Target, a DUF192 domain-containing protein from Methanohalophilus: MLLISNGNAVASKVEVASSFLAKSRGLMFRRSIPEDYAMLFTFKKPEKVSLHMVFVPFPIDVLLLDTGMRILETRYLKAWIGLLNSKTKVSYVVEMPAGSIARHKLKIGQQLSLVD

Binder, the starting nanobody: QVQLQESGGGLVQAGGSLRLSCAASGTFVSIAPMGWYRQAPGKEREFVAAITSGGITGYADSVKGRFTISRDNAKNTVYLQMNSLKPEDTAVYYCAVLLGLVPLPLAPDYWGQGTQVTVSS

In silico complex, binder last:
Amino acid sequence: MLLISNGNAVASKVEVASSFLAKSRGLMFRRSIPEDYAMLFTFKKPEKVSLHMVFVPFPIDVLLLDTGMRILETRYLKAWIGLLNSKTKVSYVVEMPAGSIARHKLKIGQQLSLVD
Amino acid sequence: QVQLQESGGGLVQAGGSLRLSCAASGTFVSIAPMGWYRQAPGKEREFVAAITSGGITGYADSVKGRFTISRDNAKNTVYLQMNSLKPEDTAVYYCAVLLGLVPLPLAPDYWGQGTQVTVSS
């Protein structure tokens, strides 16, 4: 499963978190994530979200996406102390290693897609 | 879905000690990590300490060696022993059930009301 932007893979190791329990765990208790990793959080309907980094010992980059998987917000969250409340309702959240936004030149308004 | 009740705040002299308690009840409380944040006037809320149901702990650098978090799983209660208190520790302390990502309308259900800690010089 690939996460794609502008015809290029942003992540090749995608985990999907759809259940309340999967979203509640997120990346907690992981020692690290691979450079080509993304966790994709999905929601049945658009909603505002809250996210923390306690027990996540590495920084991450975060994308907040609309229903069409278009980037609404981007954020960097520090290990342990990062905290995010979304400004708008979102349909997807993508968590990636810190630096992923810069490496893939990801910007607000860009379209992502998920390919099997 | 959860209820959190903090206690133990108050006024203390620098160098003194306080022990905060947070009794928790509700869904996921017995298995979720719990912890403490604090918010000083004019500052953003910041992480202080956390503990898993299995006893694994984490601390902010500013409190390591002075604060100890512990947990009584039978009572679903977490404690924050705060020693060697400094004026910089003055804040409202919030207990929280630590869920990675939640819908924002539900987020207030996973935080306590806060308890004031004031450290005078």
């Amino acid at each position: 499963m690939l996460l794609i932007s502008n015809g290029n893979a942003v992540a090749s190791k995608v985990e999907v978190a759809s259940s309340f329990l999967a979203k509640s765990r997120g990346l907690m208790f992981r020692r690290s994530i691979p450079e080509d990793y993304a966790m994709l959080f999905t929601f049945k309907k658009p909603e505002k979200v809250s996210l923390h980094m306690v027990f996540v010992p590495f920084p991450i980059d975060v994308l907040l996406l609309d229903t069409g998987m278009r980037i609404l917000e981007t954020r960097y969250l520090k290990a342990w102390i990062g905290l995010l409340n979304s400004k708008t309702k979102v349909s997807y959240v993508v968590e990636m290693p810190a630096g992923s936004i810069a490496r893939h030149k990801l910007k607000i308004g860009q379209q992502l897609s998920l390919v099997d | 879905q959860v209820q959190l009740q903090e206690s133990g705040g108050g006024l203390v002299q620098a160098g003194g000690s306080l022990r905060l308690s947070c009794a928790a009840s509700g869904t996921f409380v017995s298995i979720a990590p719990m912890g403490w944040y604090r918010q000083a006037p004019g500052k953003e809320r910041e992480f202080v300490a956390a503990i898993t149901s299995g006893g694994i702990t984490g601390y902010a650098d500013s409190v390591k060696g002075r604060f100890t978090i512990s947990r009584d799983n039978a009572k679903n209660t977490v404690y924050l022993q705060m020693n060697s208190l400094k004026p910089e520790d003055t804040a409202v302390y919030y207990c929280a059930v630590l869920l990675g990502l939640v819908p924002l309308p539900l987020a207030p259900d996973y935080w306590g009301q806060g308890t004031q800690v004031t450290v005078s010089s």

The binding site on the target is largely greasy, with charge at its edges. The helix from F20 to R25 runs into a loop from G26 to F29. Beside them lie the strand V49 to H52 and the loop M53 to V56, with F41, F43 and V93 on neighbouring strands. K23, E47, K48 and E95 supply the nearby charges. All structures and effects described here were computed from models of the interface; none was measured by experiment.

The nanobody's CDR3 did most of the work at the start. Backbone hydrogen bonds tied G100, L101, V102 and L104 to target residues S24, H52, K23, S50 and K48. L101 sat among target F41, F43, V49, L51 and V93, while L99 met F20 and S24. In CDR1, F28 touched target F20 and L21, and P33 touched M28, F29 and F55. In CDR2, A50 and T52 lay against F55.

## Candidate 1: positions 98 and 99

The changes were L to Q at position 98 and L to V at position 99, both in CDR3. Predicted binding was greatly reduced, and the starting design stayed the incumbent. L98 had rested on target V54, and L99 on F20 and S24, with a backbone hydrogen bond to H52. The model gave no dependable placement for the new pair, so contacts cannot be compared. Polar glutamine facing V54 may have been part of the problem.

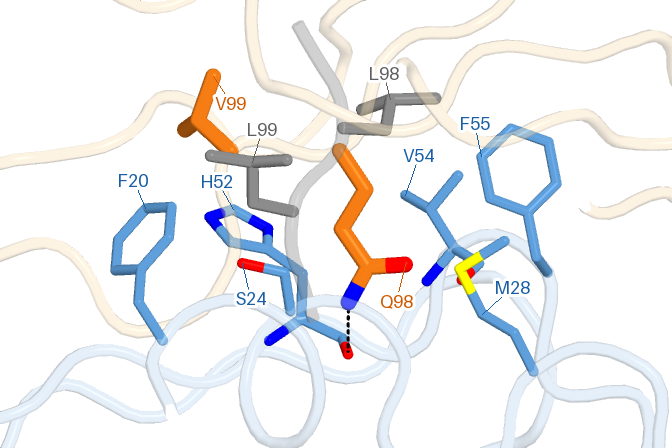
Close-up of L98Q and L99V near target residues F20, S24, H52 and V54, with the old side chains gray, the new ones orange and the target's residues blue. These views use one predicted model apiece and draw its polar contacts as dashes; some don't hold up in repeat predictions, and the text doesn't count them.

## Candidate 2: positions 52 and 56

Two CDR2 residues changed: T to S at position 52 and I to S at position 56. The candidate was predicted to bind more tightly and became the incumbent. S52 kept the contacts T52 had made with target F29 and F55, and residue 56 made only slight contact with F55 before and after. The contacts therefore do not explain the gain, nor show which serine mattered.

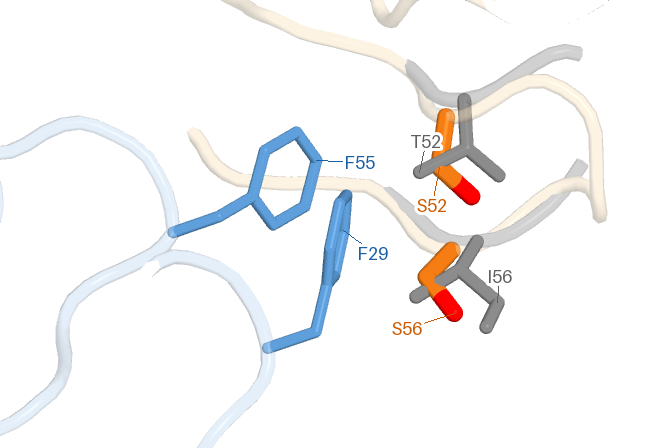
Close-up of T52S and I56S beside target residues F29 and F55.

## Candidate 3: positions 52, 98 and 105

This candidate combined S to Y at position 52, L to R at position 98 and P to F at position 105. Together they were predicted to impair binding, and the incumbent was kept. Y52 exchanged its packing against target F29 and F55 for W80 and a side-chain hydrogen bond to the backbone of F55. R98 hydrogen-bonded to H52 and to the backbone of H52 and V54, and F105 reached F41 and F43. The whole binder had also shifted, so these new contacts came with a different pose, and the loss cannot be pinned on one residue.

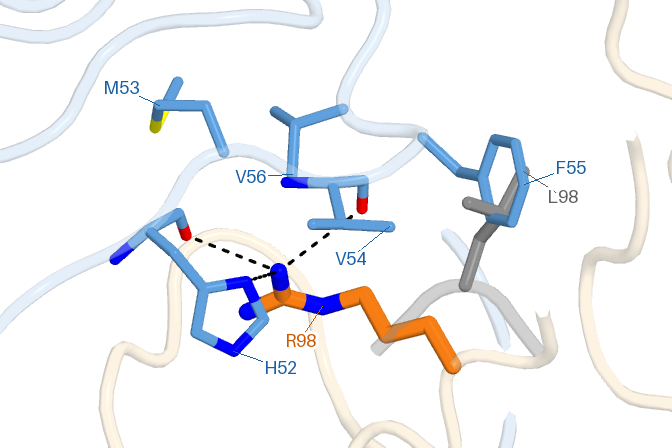
Close-up of L98R near target residues H52, V54 and F55, with the old binder laid onto the new pose.

## Candidate 4: positions 99 and 100

In CDR3, L became G at position 99 and G became R at position 100. The pair was predicted to be very harmful, so the incumbent stood. G99 kept its backbone hydrogen bond to target H52 but lost the side-chain contacts with F20 and S24. R100 kept the backbone pairing with S24 and H52, spread over R25, G26, M28, L51 and V56, and formed a salt bridge with E95. That salt bridge did not rescue the candidate; the missing side chain at position 99 may have been costly.

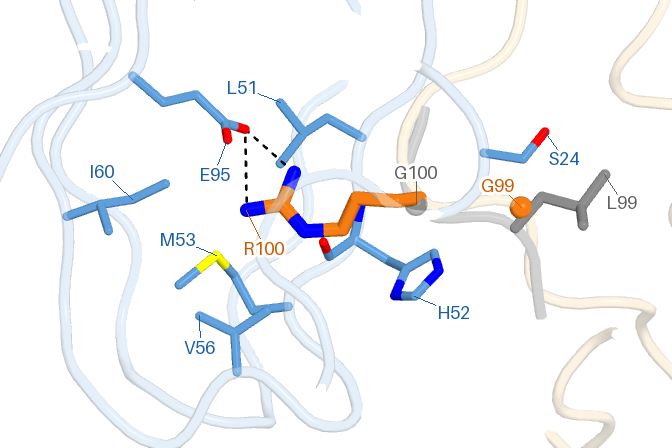
Close-up of L99G and G100R near target residues S24, H52, V56 and E95.

## Candidate 5: positions 58 and 104

Here G became K at position 58 in CDR2, and L became Y at position 104 in CDR3. The candidate was predicted to bind more weakly and was not carried forward. L104 had paired with target K48 through the backbone and packed on K48, V49 and N85. Y104 lost that pairing and kept only slight contact with K48 and V49. K58 gained contact with W80, while the framework residue F47 lost its own. The weakened anchoring at K48 is a likely contributor.

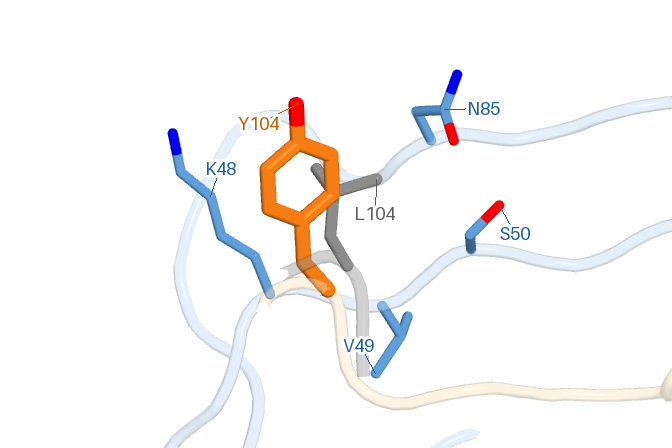
Close-up of L104Y near target residues K48, V49, S50 and N85.

## Candidate 6: positions 100, 104 and 107

Three CDR3 changes were combined: G to M at position 100, L to F at position 104 and A to Y at position 107. Predicted binding was essentially unchanged, and the incumbent was retained. M100 kept the backbone pairing with target S24 and H52 and added contacts with G26, L27, V56 and E95. F104 still paired with K48, trading V49 for S50, and Y107 settled against S50. The added contact brought no predicted gain, and the contacts do not say why.

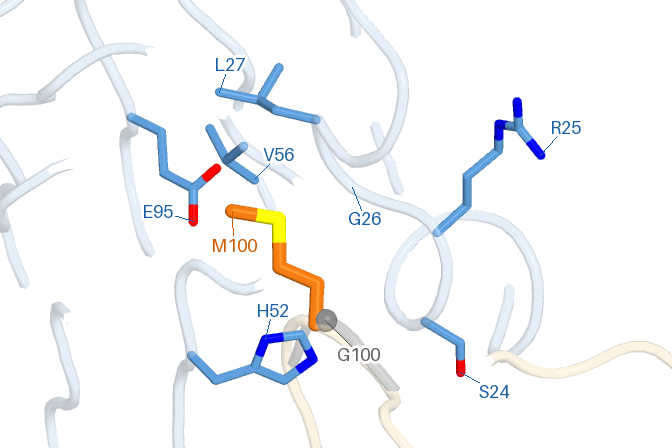
Close-up of G100M near target residues G26, L27, H52, V56 and E95.

## Candidate 7: positions 52, 102 and 104

The changes were S to T at position 52, V to I at position 102 and L to E at position 104. Predicted binding was reduced, leaving the incumbent in place. T52 still met target F29 and F55, and I102 kept its backbone pairing with S50. E104 held its backbone pairing with K48 and gained a hydrogen bond to S50, but lost contact with N85. Placing a charged side chain against V49 may have cost more than its attraction to K48 returned.

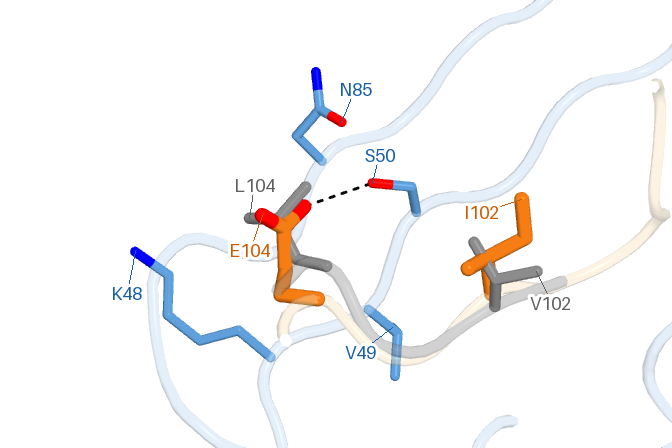
Close-up of V102I and L104E near target residues K48, V49, S50 and N85.

## Candidate 8: positions 99, 102 and 104

This time L became A at position 99, V became K at position 102 and L became K at position 104. The set was predicted to be harmful, and the incumbent remained. A99 kept target S24 and the backbone hydrogen bond to H52 but lost F20. K102 still paired with S50. K104 lost its backbone pairing with K48 and retained only slight contacts there. Two lysines facing each other would repel, which may have helped loosen this end of the loop.

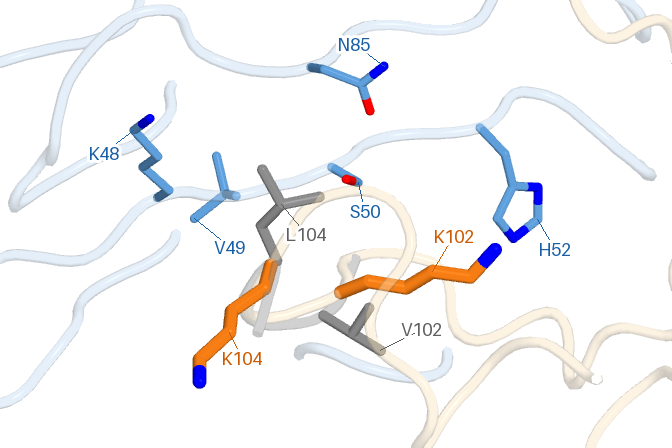
Close-up of V102K and L104K near target residues K48, V49, S50 and N85.

## Candidate 9: positions 28, 33 and 98

F became H at position 28, P became N at position 33 and L became N at position 98. The candidate was predicted to bind much more weakly, and the incumbent was unchanged. F28 had met target F20 and L21, P33 had met M28, F29 and F55, and L98 had met V54. No reliable pose emerged for the replacements. All three changes put a more polar side chain where the target is greasy, a plausible reason for the loss.

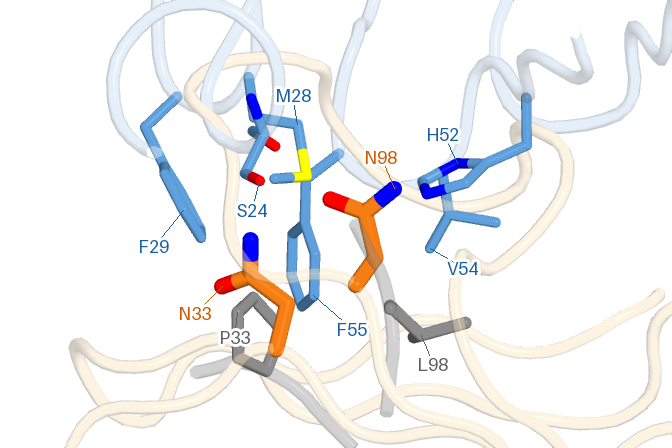
Close-up of P33N and L98N near target residues M28, F29, V54 and F55, with the variant laid onto the earlier design's pose.

## Candidate 10: positions 99 and 104

L became P at position 99 and L became I at position 104. The pair was predicted to impair binding, so the incumbent held. P99 kept its contact with target S24 and its backbone hydrogen bond to H52 but no longer met F20. I104 preserved every contact of L104 and added S50, and L98 gained contact with H52. Losing F20 is the one visible cost, and it may not be the whole explanation.

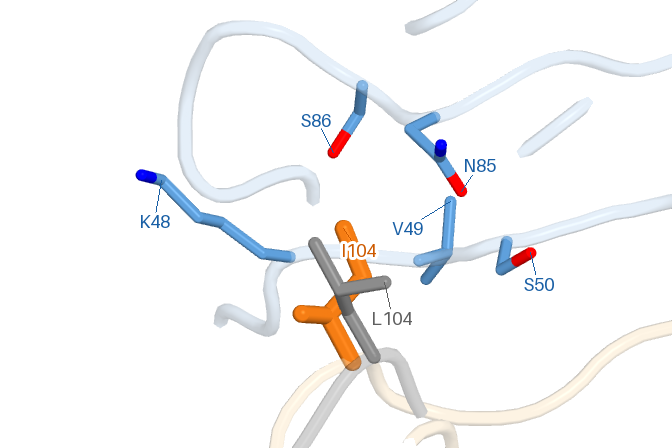
Close-up of L104I near target residues K48, V49, S50 and N85.

## Candidate 11: positions 98, 104 and 110

The changes were L to I at position 98, L to F at position 104 and Y to F at position 110. Predicted binding was reduced, and the incumbent was kept. I98 met target H52 as well as V54. F104 kept its pairing with K48 but lost V49 and N85, F110 gave up a slight contact with F20, and the unchanged L99 lost F20 too. This thinner greasy contact may explain the result, though no single change can be blamed.

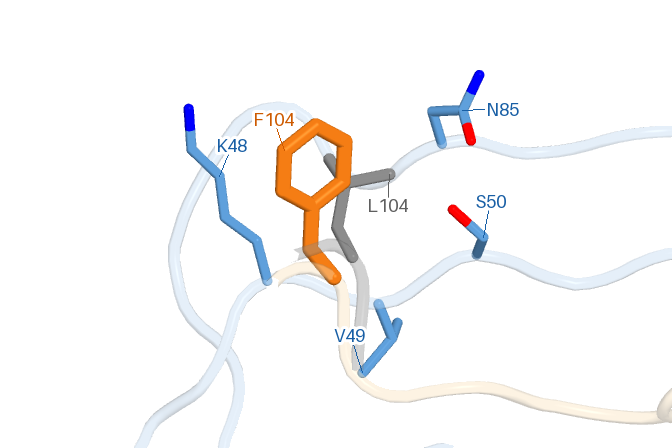
Close-up of L104F near target residues K48, V49, S50 and N85.

## Candidate 12: positions 33, 52 and 102

P became M at position 33, S became V at position 52 and V became H at position 102. Together they were predicted to be severely harmful, and the incumbent stayed. P33 and S52 had both rested on target F29 and F55, and V102 had paired with S50 through its backbone. The model could not place the new residues with confidence, so the contacts offer no explanation.

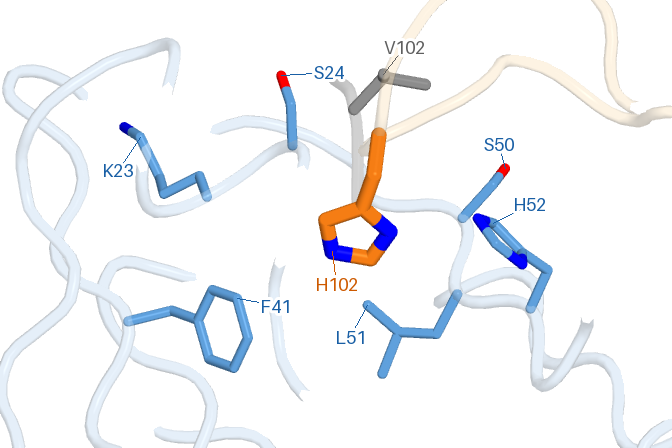
Close-up of V102H near target residues K23, F41, S50 and L51.

## Candidate 13: positions 99, 100 and 101

Three neighbours in CDR3 changed: L to P at position 99, G to R at position 100 and L to Y at position 101. The candidate was predicted to bind more tightly and became the incumbent. P99 kept target S24 and the backbone hydrogen bond to H52. R100 formed a salt bridge with E95 and a side-chain hydrogen bond to the backbone of H52. Y101 stayed among F41, F43, V49, L51 and V93 and added a hydrogen bond to E95, though its backbone link to K23 was gone. F28 and P33 each lost a contact, with L21 and F29 respectively. The new polar links to negatively charged E95 probably helped, but the three changes cannot be separated.

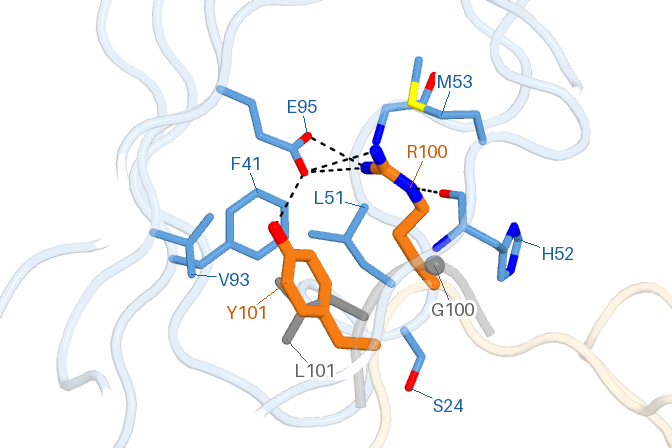
Close-up of G100R and L101Y near target residues F41, H52, V93 and E95.

## Candidate 14: positions 32, 103 and 104

A became F at position 32 in CDR1, while P became I at position 103 and L became I at position 104 in CDR3. These changes were predicted to improve binding, and the candidate became the incumbent. A32 had made no lasting contact; F32 packed on target F20 and S24. I103 firmed up a slight contact with E47, and I104 kept its K48 pairing and its neighbours while adding S50. The new aromatic contact with F20 is a reasonable source of the gain, without being proven as the only one.

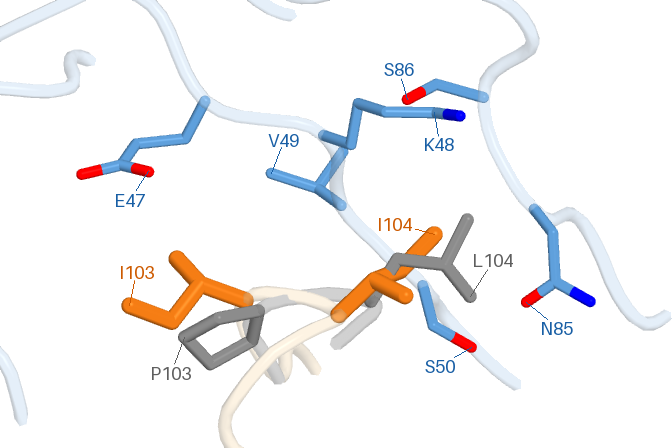
Close-up of P103I and L104I near target residues E47, K48, V49, S50 and N85.

## Candidate 15: positions 52 and 56

In CDR2, S became P at position 52 and S became A at position 56. Predicted binding was reduced, and the incumbent was not replaced. P52 still met target F29 and F55, whereas A56 made only slight contact with F55 where S56 had packed against it. That small loss is all the contacts show, and it explains the result only weakly.

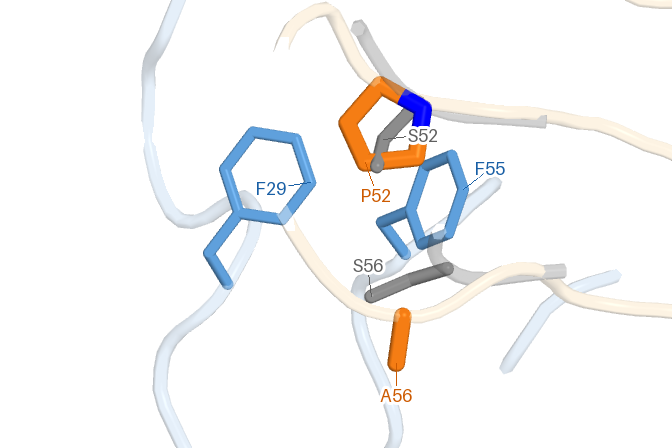
Close-up of S52P and S56A beside target residues F29 and F55.

## Candidate 16: positions 52, 100 and 104

S became G at position 52, R became E at position 100 and I became V at position 104. The candidate was predicted to bind far more weakly, and the incumbent stayed. G52 barely reached target F29 and F55, and V104 lost S50 and N85. E100 kept the backbone pairing with S24 and H52 but gave up the salt bridge, leaving its negative charge close to E95. Repulsion there is the likeliest single contributor, though the other two changes also cost contact.

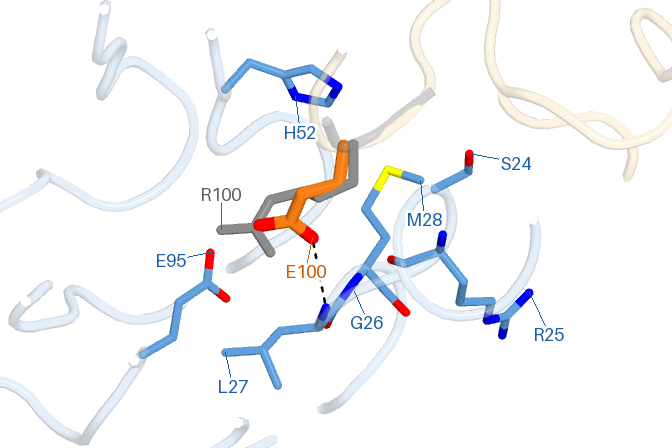
Close-up of R100E near target residues G26, L27, M28, H52 and E95.

## Candidate 17: positions 52, 57 and 98

The changes were S to N at position 52, T to V at position 57 and L to F at position 98. They were predicted to be strongly harmful, and the incumbent remained. F98 reproduced the contacts of L98 with target H52 and V54, including the backbone hydrogen bond to H52. N52 kept only a slight hold on F29 and F55, and V57 touched W80 lightly. The weaker contact at position 52 may have contributed, but the contacts do not account for so large a loss.

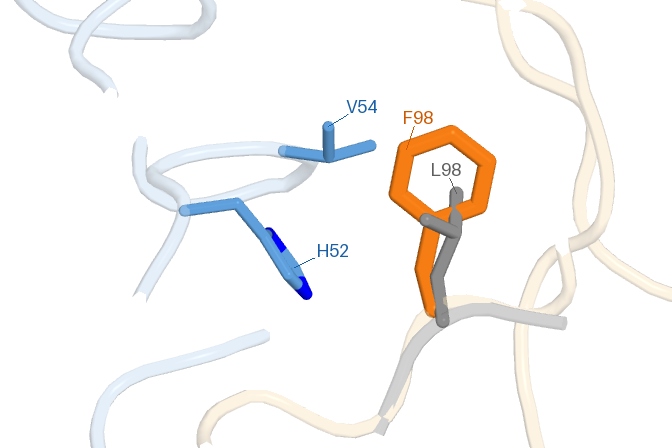
Close-up of L98F near target residues H52 and V54.

## Candidate 18: positions 33, 101 and 104

P became L at position 33, Y became N at position 101 and I became F at position 104. Predicted binding was greatly reduced, and the incumbent was kept. Y101 had sat among target F41, F43, V49, L51 and V93 with a hydrogen bond to E95; P33 had met M28 and F55, and I104 had paired with K48. None of the replacements could be placed reliably. Small, polar asparagine is a poor match for that greasy pocket, which may have weighed heavily.

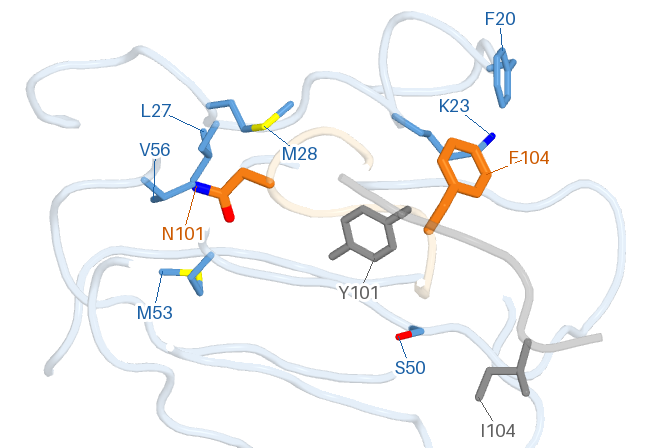
Close-up of Y101N and I104F near target residues K23, L27, S50 and V56, with the variant laid onto the earlier design's pose.

## The overall best

The best design was candidate 14, which carried S52, S56, P99, R100, Y101, F32, I103 and I104. It was predicted to bind far more tightly than the starting nanobody, with a confidently modelled interface.

Final binder: QVQLQESGGGLVQAGGSLRLSCAASGTFVSIFPMGWYRQAPGKEREFVAAISSGGSTGYADSVKGRFTISRDNAKNTVYLQMNSLKPEDTAVYYCAVLPRYVIIPLAPDYWGQGTQVTVSS

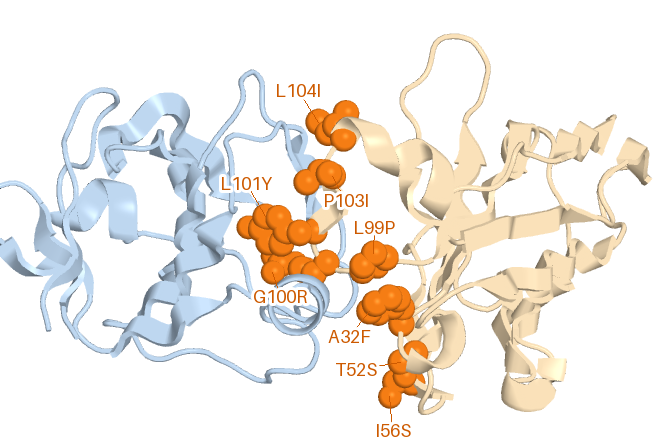
The whole final complex, with the target pale blue, the binder pale orange and the side chains that differ from the start shown as orange spheres.

## What this target wants from a binder

The predictions favor a CDR3 that lies along the target strand from K48 to H52, held by backbone hydrogen bonds and filled in by greasy side chains. Position 101 needs a large side chain for the pocket around F41, F43 and V93. Leucine served, and tyrosine, which also reached E95, was part of a better set. Position 100 suits arginine, whose charge complements E95, but only in the right company: it failed beside G99 and succeeded beside P99 and Y101. Glutamate there is best avoided.

Position 104 favors leucine or isoleucine. Lysine, glutamate and tyrosine all appeared in weaker candidates, and phenylalanine never in a better one. Position 98 is best left as leucine against V54 and H52, since every set that replaced it lost ground. Proline at position 99 depended on its partners, failing with I104 alone and succeeding with R100 and Y101.

In CDR1, phenylalanine at positions 28 and 32 suits F20, and proline at position 33 should be kept, as all three sets that replaced it lost a reliable pose. In CDR2, a small serine at position 52 fits against F29 and F55, and every set that replaced it did worse. Serine at position 56 also belongs to the best design. Because most changes were tried in groups, these preferences are predictions about combinations more than verdicts on single residues.